Nanobody design against an archaeal MPN domain protein

The target was an MPN domain-containing protein from Archaea, possibly one domain of a longer chain. The site lay where a helical surface meets an exposed strand.

Target sequence: MSWKIKKNVLDSILAFSKSFYPNEFSALLFCDLDTHVIKDIYFLPGTYSNDHSAYLRLDLAPMSLSLVGSIHSHPTGKGKPSLADLNFFSSKDINIITYFPFCLDCYECYNSKGEKISLEIVD

Starting nanobody sequence: EVQLVESGGGLVQAGDSLRLSCTASGRISIPAQFAWFRQAPGKEREFVSVIVWLIGTPDYADSVRGRFSISADSAKNTVYLQMNSLKPEDTAVYYCAVNTYGRISFEAREELYDHWGQGTQVTVSS

Here is the predicted structure of the unmutated complex.
Amino acid sequence: MSWKIKKNVLDSILAFSKSFYPNEFSALLFCDLDTHVIKDIYFLPGTYSNDHSAYLRLDLAPMSLSLVGSIHSHPTGKGKPSLADLNFFSSKDINIITYFPFCLDCYECYNSKGEKISLEIVD
Amino acid sequence: EVQLVESGGGLVQAGDSLRLSCTASGRISIPAQFAWFRQAPGKEREFVSVIVWLIGTPDYADSVRGRFSISADSAKNTVYLQMNSLKPEDTAVYYCAVNTYGRISFEAREELYDHWGQGTQVTVSS
Repeated sequence: MSWKIKKNVLDSILAFSKSFYPNEFSALLFCDLDTHVIKDIYFLPGTYSNDHSAYLRLDLAPMSLSLVGSIHSHPTGKGKPSLADLNFFSSKDINIITYFPFCLDCYECYNSKGEKISLEIVD
Repeated sequence: EVQLVESGGGLVQAGDSLRLSCTASGRISIPAQFAWFRQAPGKEREFVSVIVWLIGTPDYADSVRGRFSISADSAKNTVYLQMNSLKPEDTAVYYCAVNTYGRISFEAREELYDHWGQGTQVTVSS
């Protein structure tokens, strides 16, 4: 099964990655349960580097079945996952690494085993 | 606590333009997402437009695409809705809404927003 993502969600991920540079941007990916299209992101606490009230409101999202993945940005080292990344990926079906300079094709996708997978962009 | 105050509504004729403003008071956590919804008499409240705070990515309902434009001024904690080529069917109470808990979604669902303004009336006469 190939994963799909809404174009405006992917564009936002890249724009936030660029805005947070040189700090890392991190978020969770949620899909539509019927279409399996990634349609929502939720920011992780480390993403709110300038404010201390940041937290993820999981009680406001469809429960864990729609949580399918993660995204984080690399300010250096392009899209290759670290050992820590691989450990984090192991619980998620799709993991996106965006990388500097965060151009439209500056990302890579990985499954829970750290193997590259494809991502289809949909409207 | 975030409070939203809409302004800029009024009575205009078909073809006219109006600009609505939504000013947030209080602290807005980053990231945030602002939207405009509207409710015509006897109808359900419907999505109009959304903007992702700080990165400025907009989206629009099909009924207003090309006529309405959403923008933000983060220095003023204000979101704008520029409404051009107004039609009688645009008559509604317009509400500003924000989600401040870190969720970004372009779906046209009211449940995505945790704070709402009291609304501003827009009336377009033929």

Numbering runs sequentially along each chain, without an antibody scheme. All structures, and every gain, loss or neutral effect, were computational estimates rather than measurements.

In the starting design, the first lead, the binder's CDR3 ran along target strand residues Lys39 to Phe43 and reached Asn8 and Val9. CDR2 covered the target's helical Ser12, Ala15 and Phe16, with CDR1 alongside. Mutations always refer to the binder.

1. Pro31Gly in CDR1 with Thr57Val in CDR2 was computed to be favorable, and this design became the current lead. Pro31 had packed against target Phe16 and Phe43, whereas glycine only grazed Phe43. Position 57 brushed target Ser12 before and after. Binder Ile30 gained packing on target Phe20, and binder Leu54 and Ile104 on Phe16. Removing the rigid proline may have let these neighbors settle, though neither mutation was isolated.

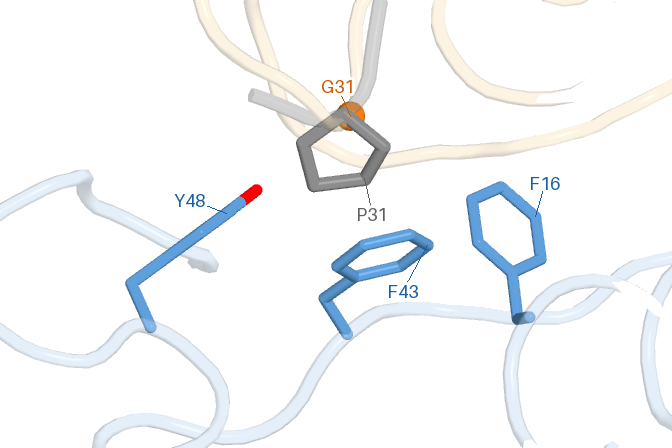
Pro31Gly near target Phe16, Phe43 and Tyr48, with the old side chain gray, the new one orange and target residues blue. The close-ups each come from a single predicted structure, whose polar contacts are dashed; a bond that most other predictions lack is treated as absent in the text.

2. Combining Ile30Phe in CDR1 and Tyr101Asp in CDR3 was computed to be neutral, so the lead stood. Phe30 kept isoleucine's contact with target Phe20 but lost Tyr48 and His52. Asp101 lay against target Arg57, as tyrosine had. Binder Ser105 gained packing on target Asp40, while binder Arg109 approached the like-charged Lys39. Either these positions were tolerant or the effects cancelled.

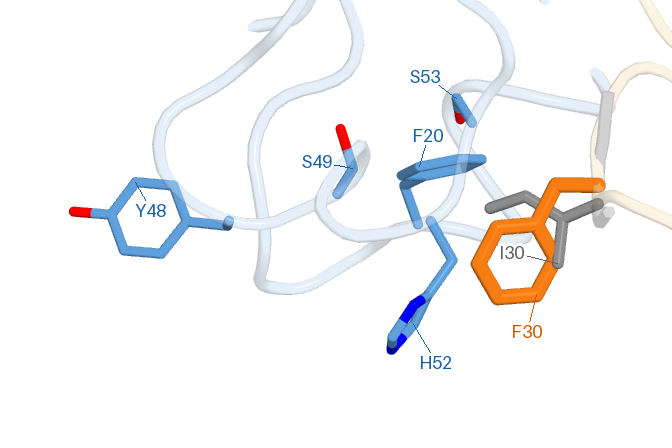
Ile30Phe beside target Phe20, Tyr48 and His52.

3. Asp59Asn in CDR2 was computed to be unfavorable and was dropped. Both side chains only skimmed target Asn8, and binder Leu54 gained packing on target Phe20. The contacts did not explain the loss, although the mutation removed a negative charge while keeping nearly the same shape.

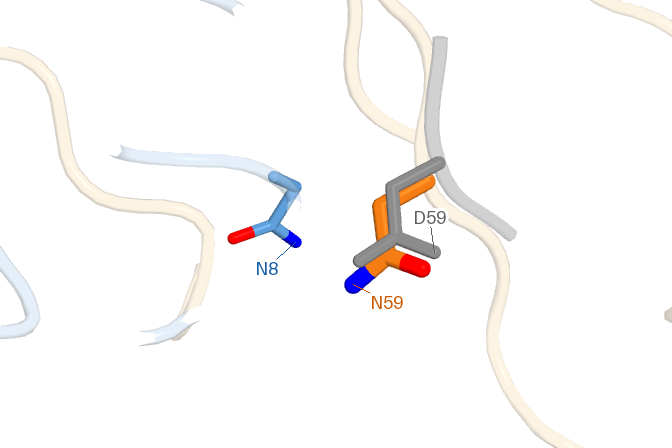
Asp59Asn with target Asn8.

4. For Ser105Arg with Leu112Ile, both in CDR3, the computed effect was strongly unfavorable. The complex could not be modelled reliably, and the design was discarded. Ser105 had hydrogen-bonded to target Asp40, while Leu112 had no consistent target contact. Arginine might suit that acid by charge, but was perhaps too bulky here. An effect of Ile112 on loop shape remained possible.

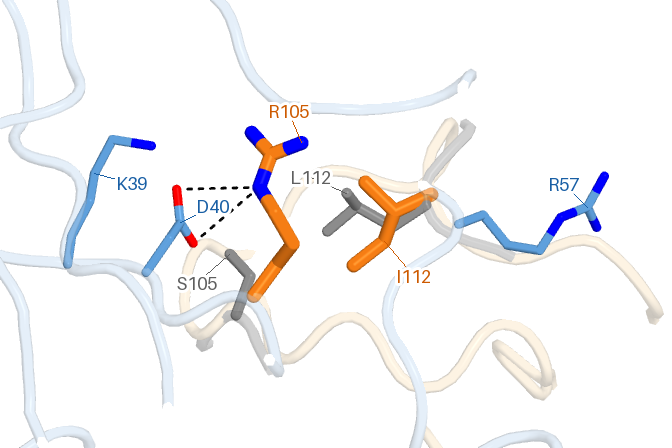
Ser105Arg and Leu112Ile, with target Lys39, Asp40 and Arg57.

5. Ile30Val with Tyr101Arg was computed to be favorable, and both were carried forward into the current lead. Val30 retained target Tyr48 but gave up Phe20 and His52. Arg101 lost tyrosine's packing on target Arg57 and only brushed target Tyr55. These lighter contacts offered no explanation for the gain.

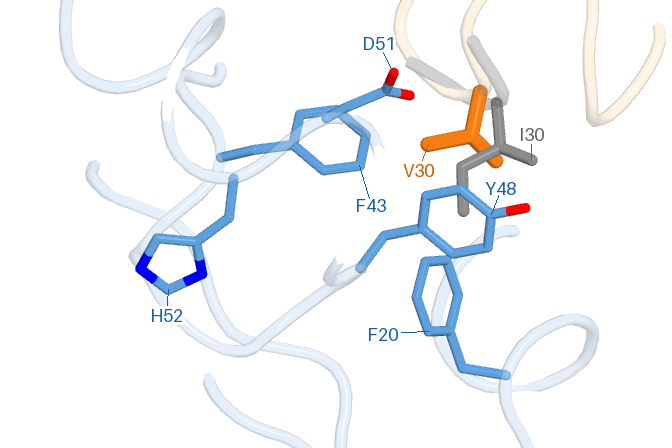
Ile30Val among target Phe20, Tyr48 and His52.

6. Asp59Thr with Glu107Ser in CDR3 was computed to be strongly unfavorable, yielded no dependable binding arrangement and was set aside. In the current lead, Asp59 hydrogen-bonded to target Asn8. Glu107 formed a salt bridge with target Lys39, despite lying near the acidic Asp32 and Asp40. Losing either binder carboxylate could have been responsible.

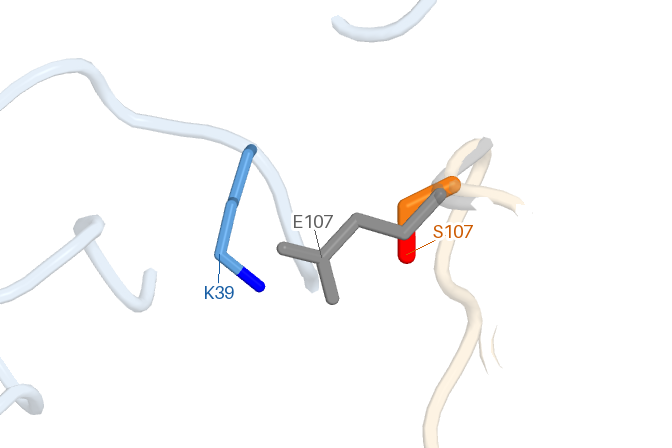
Glu107Ser beside target Lys39.

7. Leu54Arg in CDR2 and Arg103Lys in CDR3 were together computed to be unfavorable, leaving the lead in place. Arg54 lost leucine's packing on target Phe16. Lys103 still lay against target Asp40 and Tyr42, but without arginine's salt bridge to the first or hydrogen bond to the second. Binder Val30 picked up target Phe20. Lysine kept the charge, but its single amino group was probably a poor substitute for the broad guanidinium.

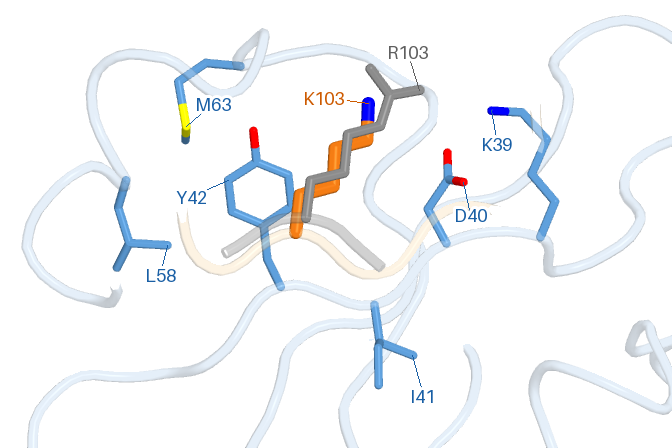
Arg103Lys with target Lys39, Asp40 and Tyr42.

8. Arg27Leu in CDR1 with Arg101Asn made essentially no computed difference and was not adopted. Arg27 had grazed target Asn50, and leucine found no lasting partner. Position 101 traded a faint contact with target Tyr55 for faint ones with Tyr48 and Arg57. Both positions appeared peripheral.

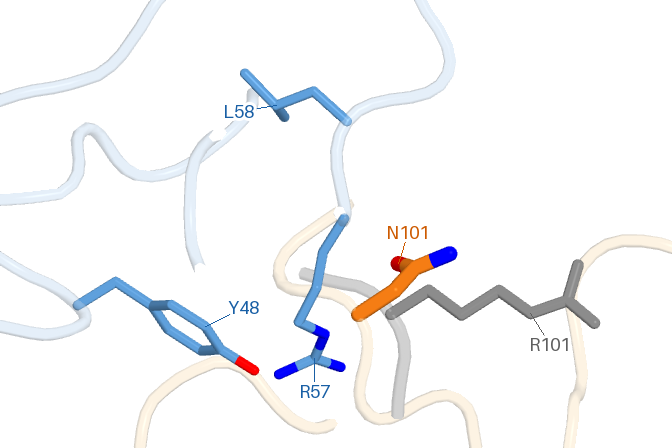
Arg101Asn near target Tyr48, Arg57 and Leu58.

9. Pairing Ile55Phe in CDR2 with Ile104Leu in CDR3 was computed to be strongly unfavorable, and the design, whose placement became uncertain, was dropped. Ile55 had rested on target Ser12, Ala15 and Phe16. Ile104 had packed against target Phe16, Ile41 and Phe43, with a backbone hydrogen bond to Ile41. Both replacements were hydrophobic, which suggested a problem of shape: a ring too large for the helix face, or leucine branching in the wrong place.

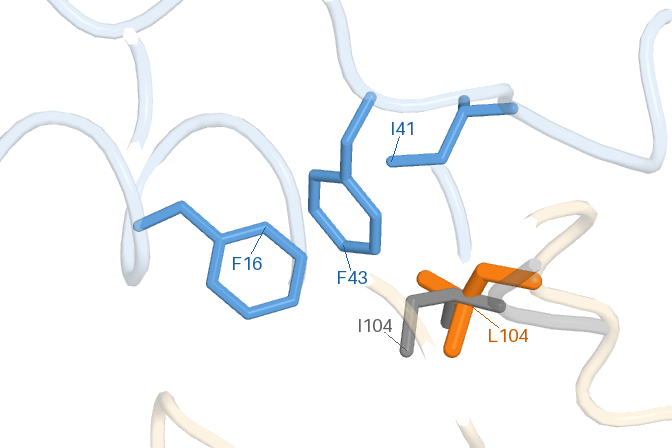
Ile104Leu against target Phe16, Ile41 and Phe43.

10. The CDR3 mutations Arg103His and Phe106Thr had a strongly unfavorable computed effect, gave no trustworthy complex and were not kept. Histidine, shorter and mostly uncharged, was unlikely to reproduce the salt bridge to target Asp40. Threonine offered far less surface than the ring that had covered target Asn8 and Val9. Their contributions could not be separated.

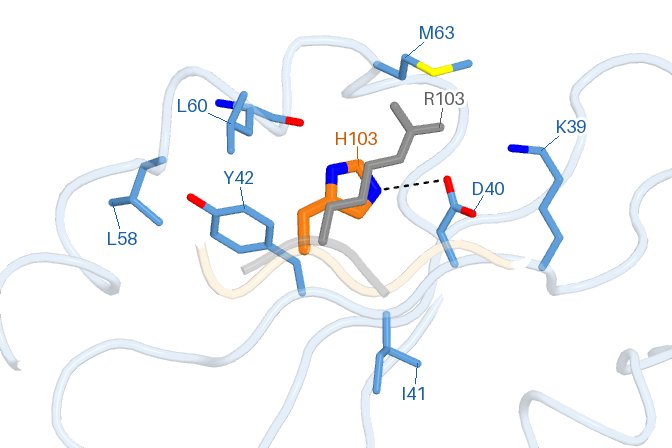
Arg103His near target Lys39, Asp40 and Tyr42.

11. Ile55Val alone was computed to be favorable and became the current lead. Valine kept the packing on target Ala15 and Phe16 but released Ser12, and binder Val30 lost its packing on target Tyr48. Trimming one carbon may have eased the fit against the helix, consistent with the loss when phenylalanine was tried here in design 9.

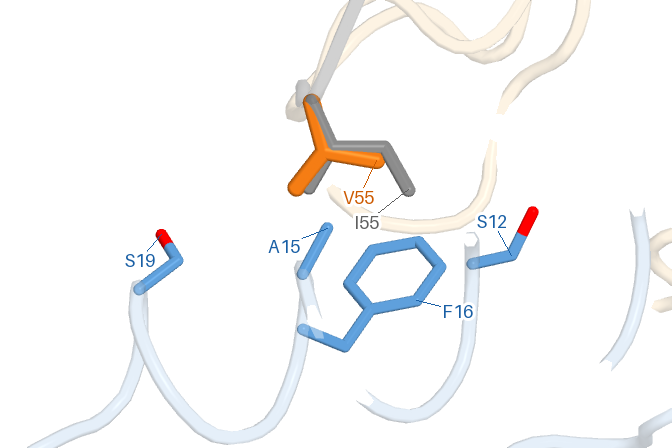
Ile55Val facing target Ser12, Ala15, Phe16 and Ser19.

12. Gly31Pro with Ile104Val was computed to be unfavorable, and the lead was retained. The restored proline packed on target Phe43, and binder Ser105 gained packing on target Asp40. Val104 kept its backbone hydrogen bond and packing with target Ile41 but no longer reached Phe16 or Phe43. Underfilling that aromatic patch was a plausible cause, though proline may have contributed.

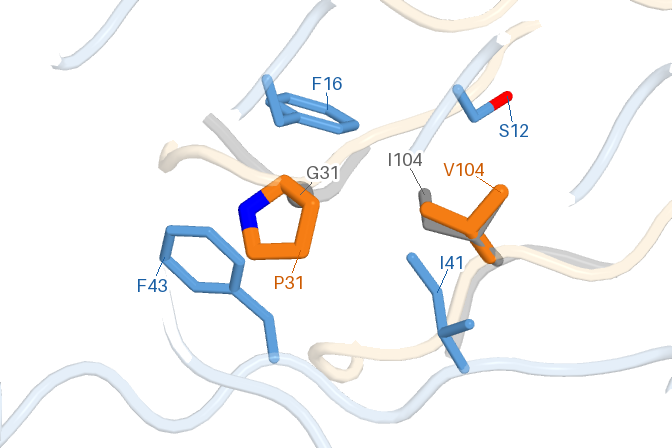
Ile104Val and Gly31Pro, with target Phe16, Ile41 and Phe43.

13. With Val30Met and Ile104Ala, the computed outcome was strongly unfavorable; the binder could not be placed with confidence, and neither mutation was kept. Val30 had only skimmed target Phe16 and Phe43. Alanine removed most of the side chain that had packed between the target's helix and strand, making it the likelier cause.

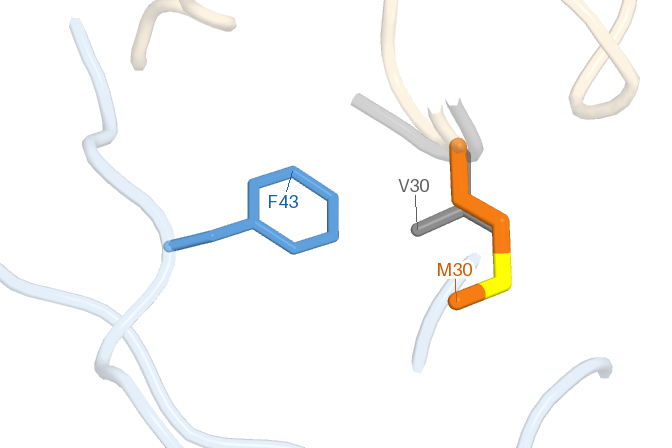
Val30Met near target Phe43, with the variant laid onto the current lead's pose.

14. Asp59Arg with Phe106Val was computed to be strongly unfavorable and was abandoned without a reliable model. Arginine reversed the charge of the residue that had hydrogen-bonded to target Asn8, and valine shrank the cover over Asn8 and Val9. Both mutations thus altered contacts with the same end of the helix.

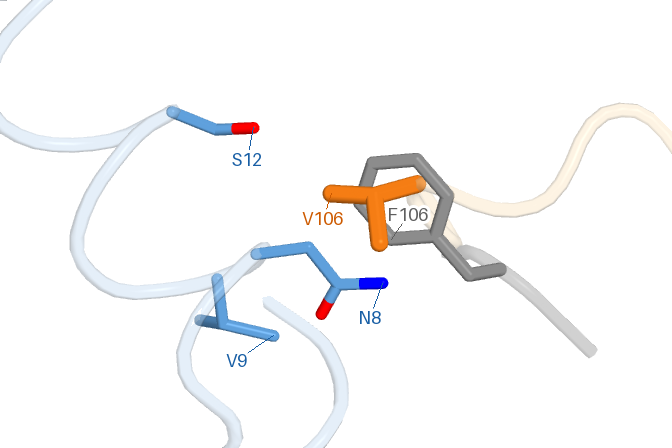
Phe106Val beside target Asn8, Val9 and Ser12.

15. In CDR3, Gly102Leu with Arg103Gly was computed to be unfavorable and was not carried forward. Leu102 preserved the backbone hydrogen bond to target Phe43 and added packing on Tyr42, while binder Ser105 packed on target Asp40. Gly103 merely brushed the strand, losing arginine's salt bridge to Asp40 and its packing on Tyr42. The new contacts apparently did not compensate.

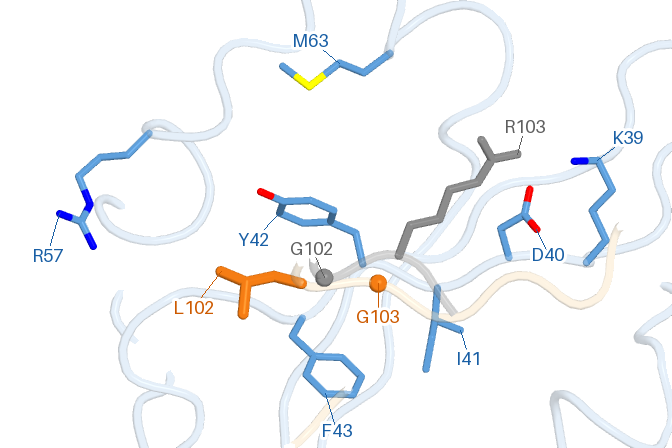
Arg103Gly and Gly102Leu along target Asp40, Ile41, Tyr42 and Phe43.

16. On its own, Phe106Asn was computed to be strongly unfavorable, left the binding mode unresolved and was dropped. A small polar amide replaced the ring lying on target Asn8 and Val9. Together with the designs containing threonine or valine here, this suggested a need for a large nonpolar surface.

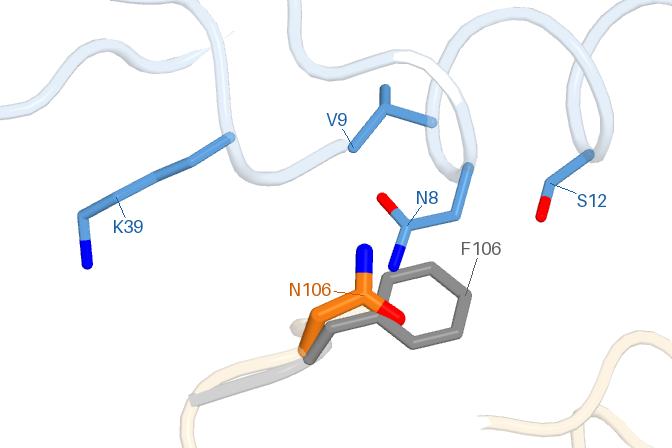
Phe106Asn near target Asn8, Val9, Ser12 and Lys39.

17. The single mutation Ile104Asp was computed to be strongly unfavorable, produced no credible complex and was discarded. Keeping the lead's arrangement would have buried a carboxylate against target Phe16, Ile41 and Phe43, probably costing both packing and the charge's hydration.

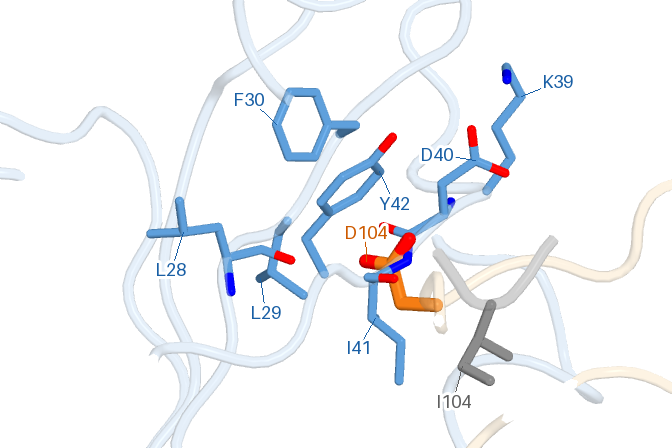
Ile104Asp near target Asp40, Ile41 and Tyr42, with the variant laid onto the current lead's pose.

18. Arg101Trp with Ser105Asp was computed to be strongly unfavorable, so the lead stood. Tryptophan packed on target Arg57 and Leu60, where arginine had only grazed Arg57, and binder Arg103 gained a hydrogen bond to the Leu60 backbone. Asp105 formed a salt bridge with target Lys39, but replaced serine's hydrogen bond to Asp40 with a like-charge contact. Binder Arg109 also approached Lys39, while binder Glu107 moved away from Asp40. Repulsion at position 105 may have outweighed the added contacts, though it was not tested alone.

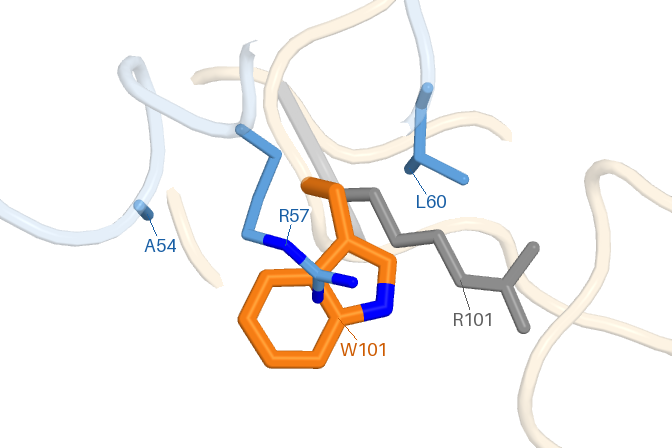
Arg101Trp beside target Ala54, Arg57 and Leu60.

The best overall was design 11, carrying Ile30Val, Pro31Gly, Ile55Val, Thr57Val and Tyr101Arg. It was computed to be strongly favorable relative to the start, with moderate confidence in its modelled interface.

Final nanobody sequence: EVQLVESGGGLVQAGDSLRLSCTASGRISVGAQFAWFRQAPGKEREFVSVIVWLVGVPDYADSVRGRFSISADSAKNTVYLQMNSLKPEDTAVYYCAVNTRGRISFEAREELYDHWGQGTQVTVSS

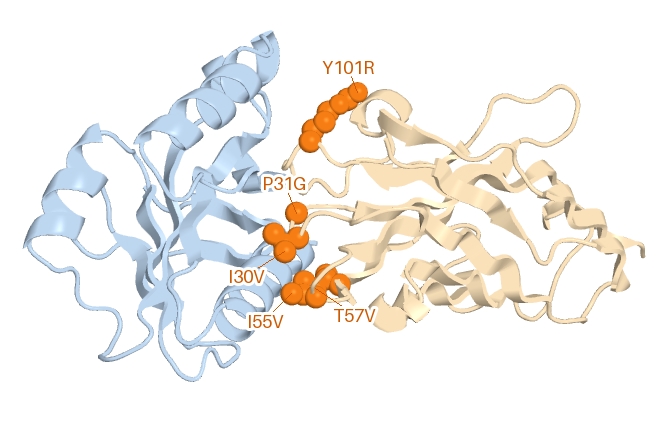
The final complex, with the target pale blue, the binder pale orange and side chains that differ from the start as orange spheres.

The predictions favored a CDR3 paired with the target strand through backbone hydrogen bonds, from binder Gly102 to Phe43 and from binder Ile104 to Ile41. The best-supported side chains were isoleucine at 104, filling the patch of target Phe16, Ile41 and Phe43, and phenylalanine at 106, over target Asn8 and Val9. Evidence from paired mutations also favored binder Arg103 and a small, neutral Ser105 at target Asp40, and binder Glu107 at target Lys39.

Along the target helix, the predictions favored compact hydrophobic residues in CDR2: Val52, Leu54 and Val55 around target Phe16, and Val57 against Asn8 and Asp11, with an aspartate at binder position 59 for Asn8. Binder positions 27, 30 and 101 appeared more tolerant. The predictions argued against charge or smaller residues at 104, small residues at 106 and removal of the acid at 59, and less directly against bulk at 55 or charge at 105.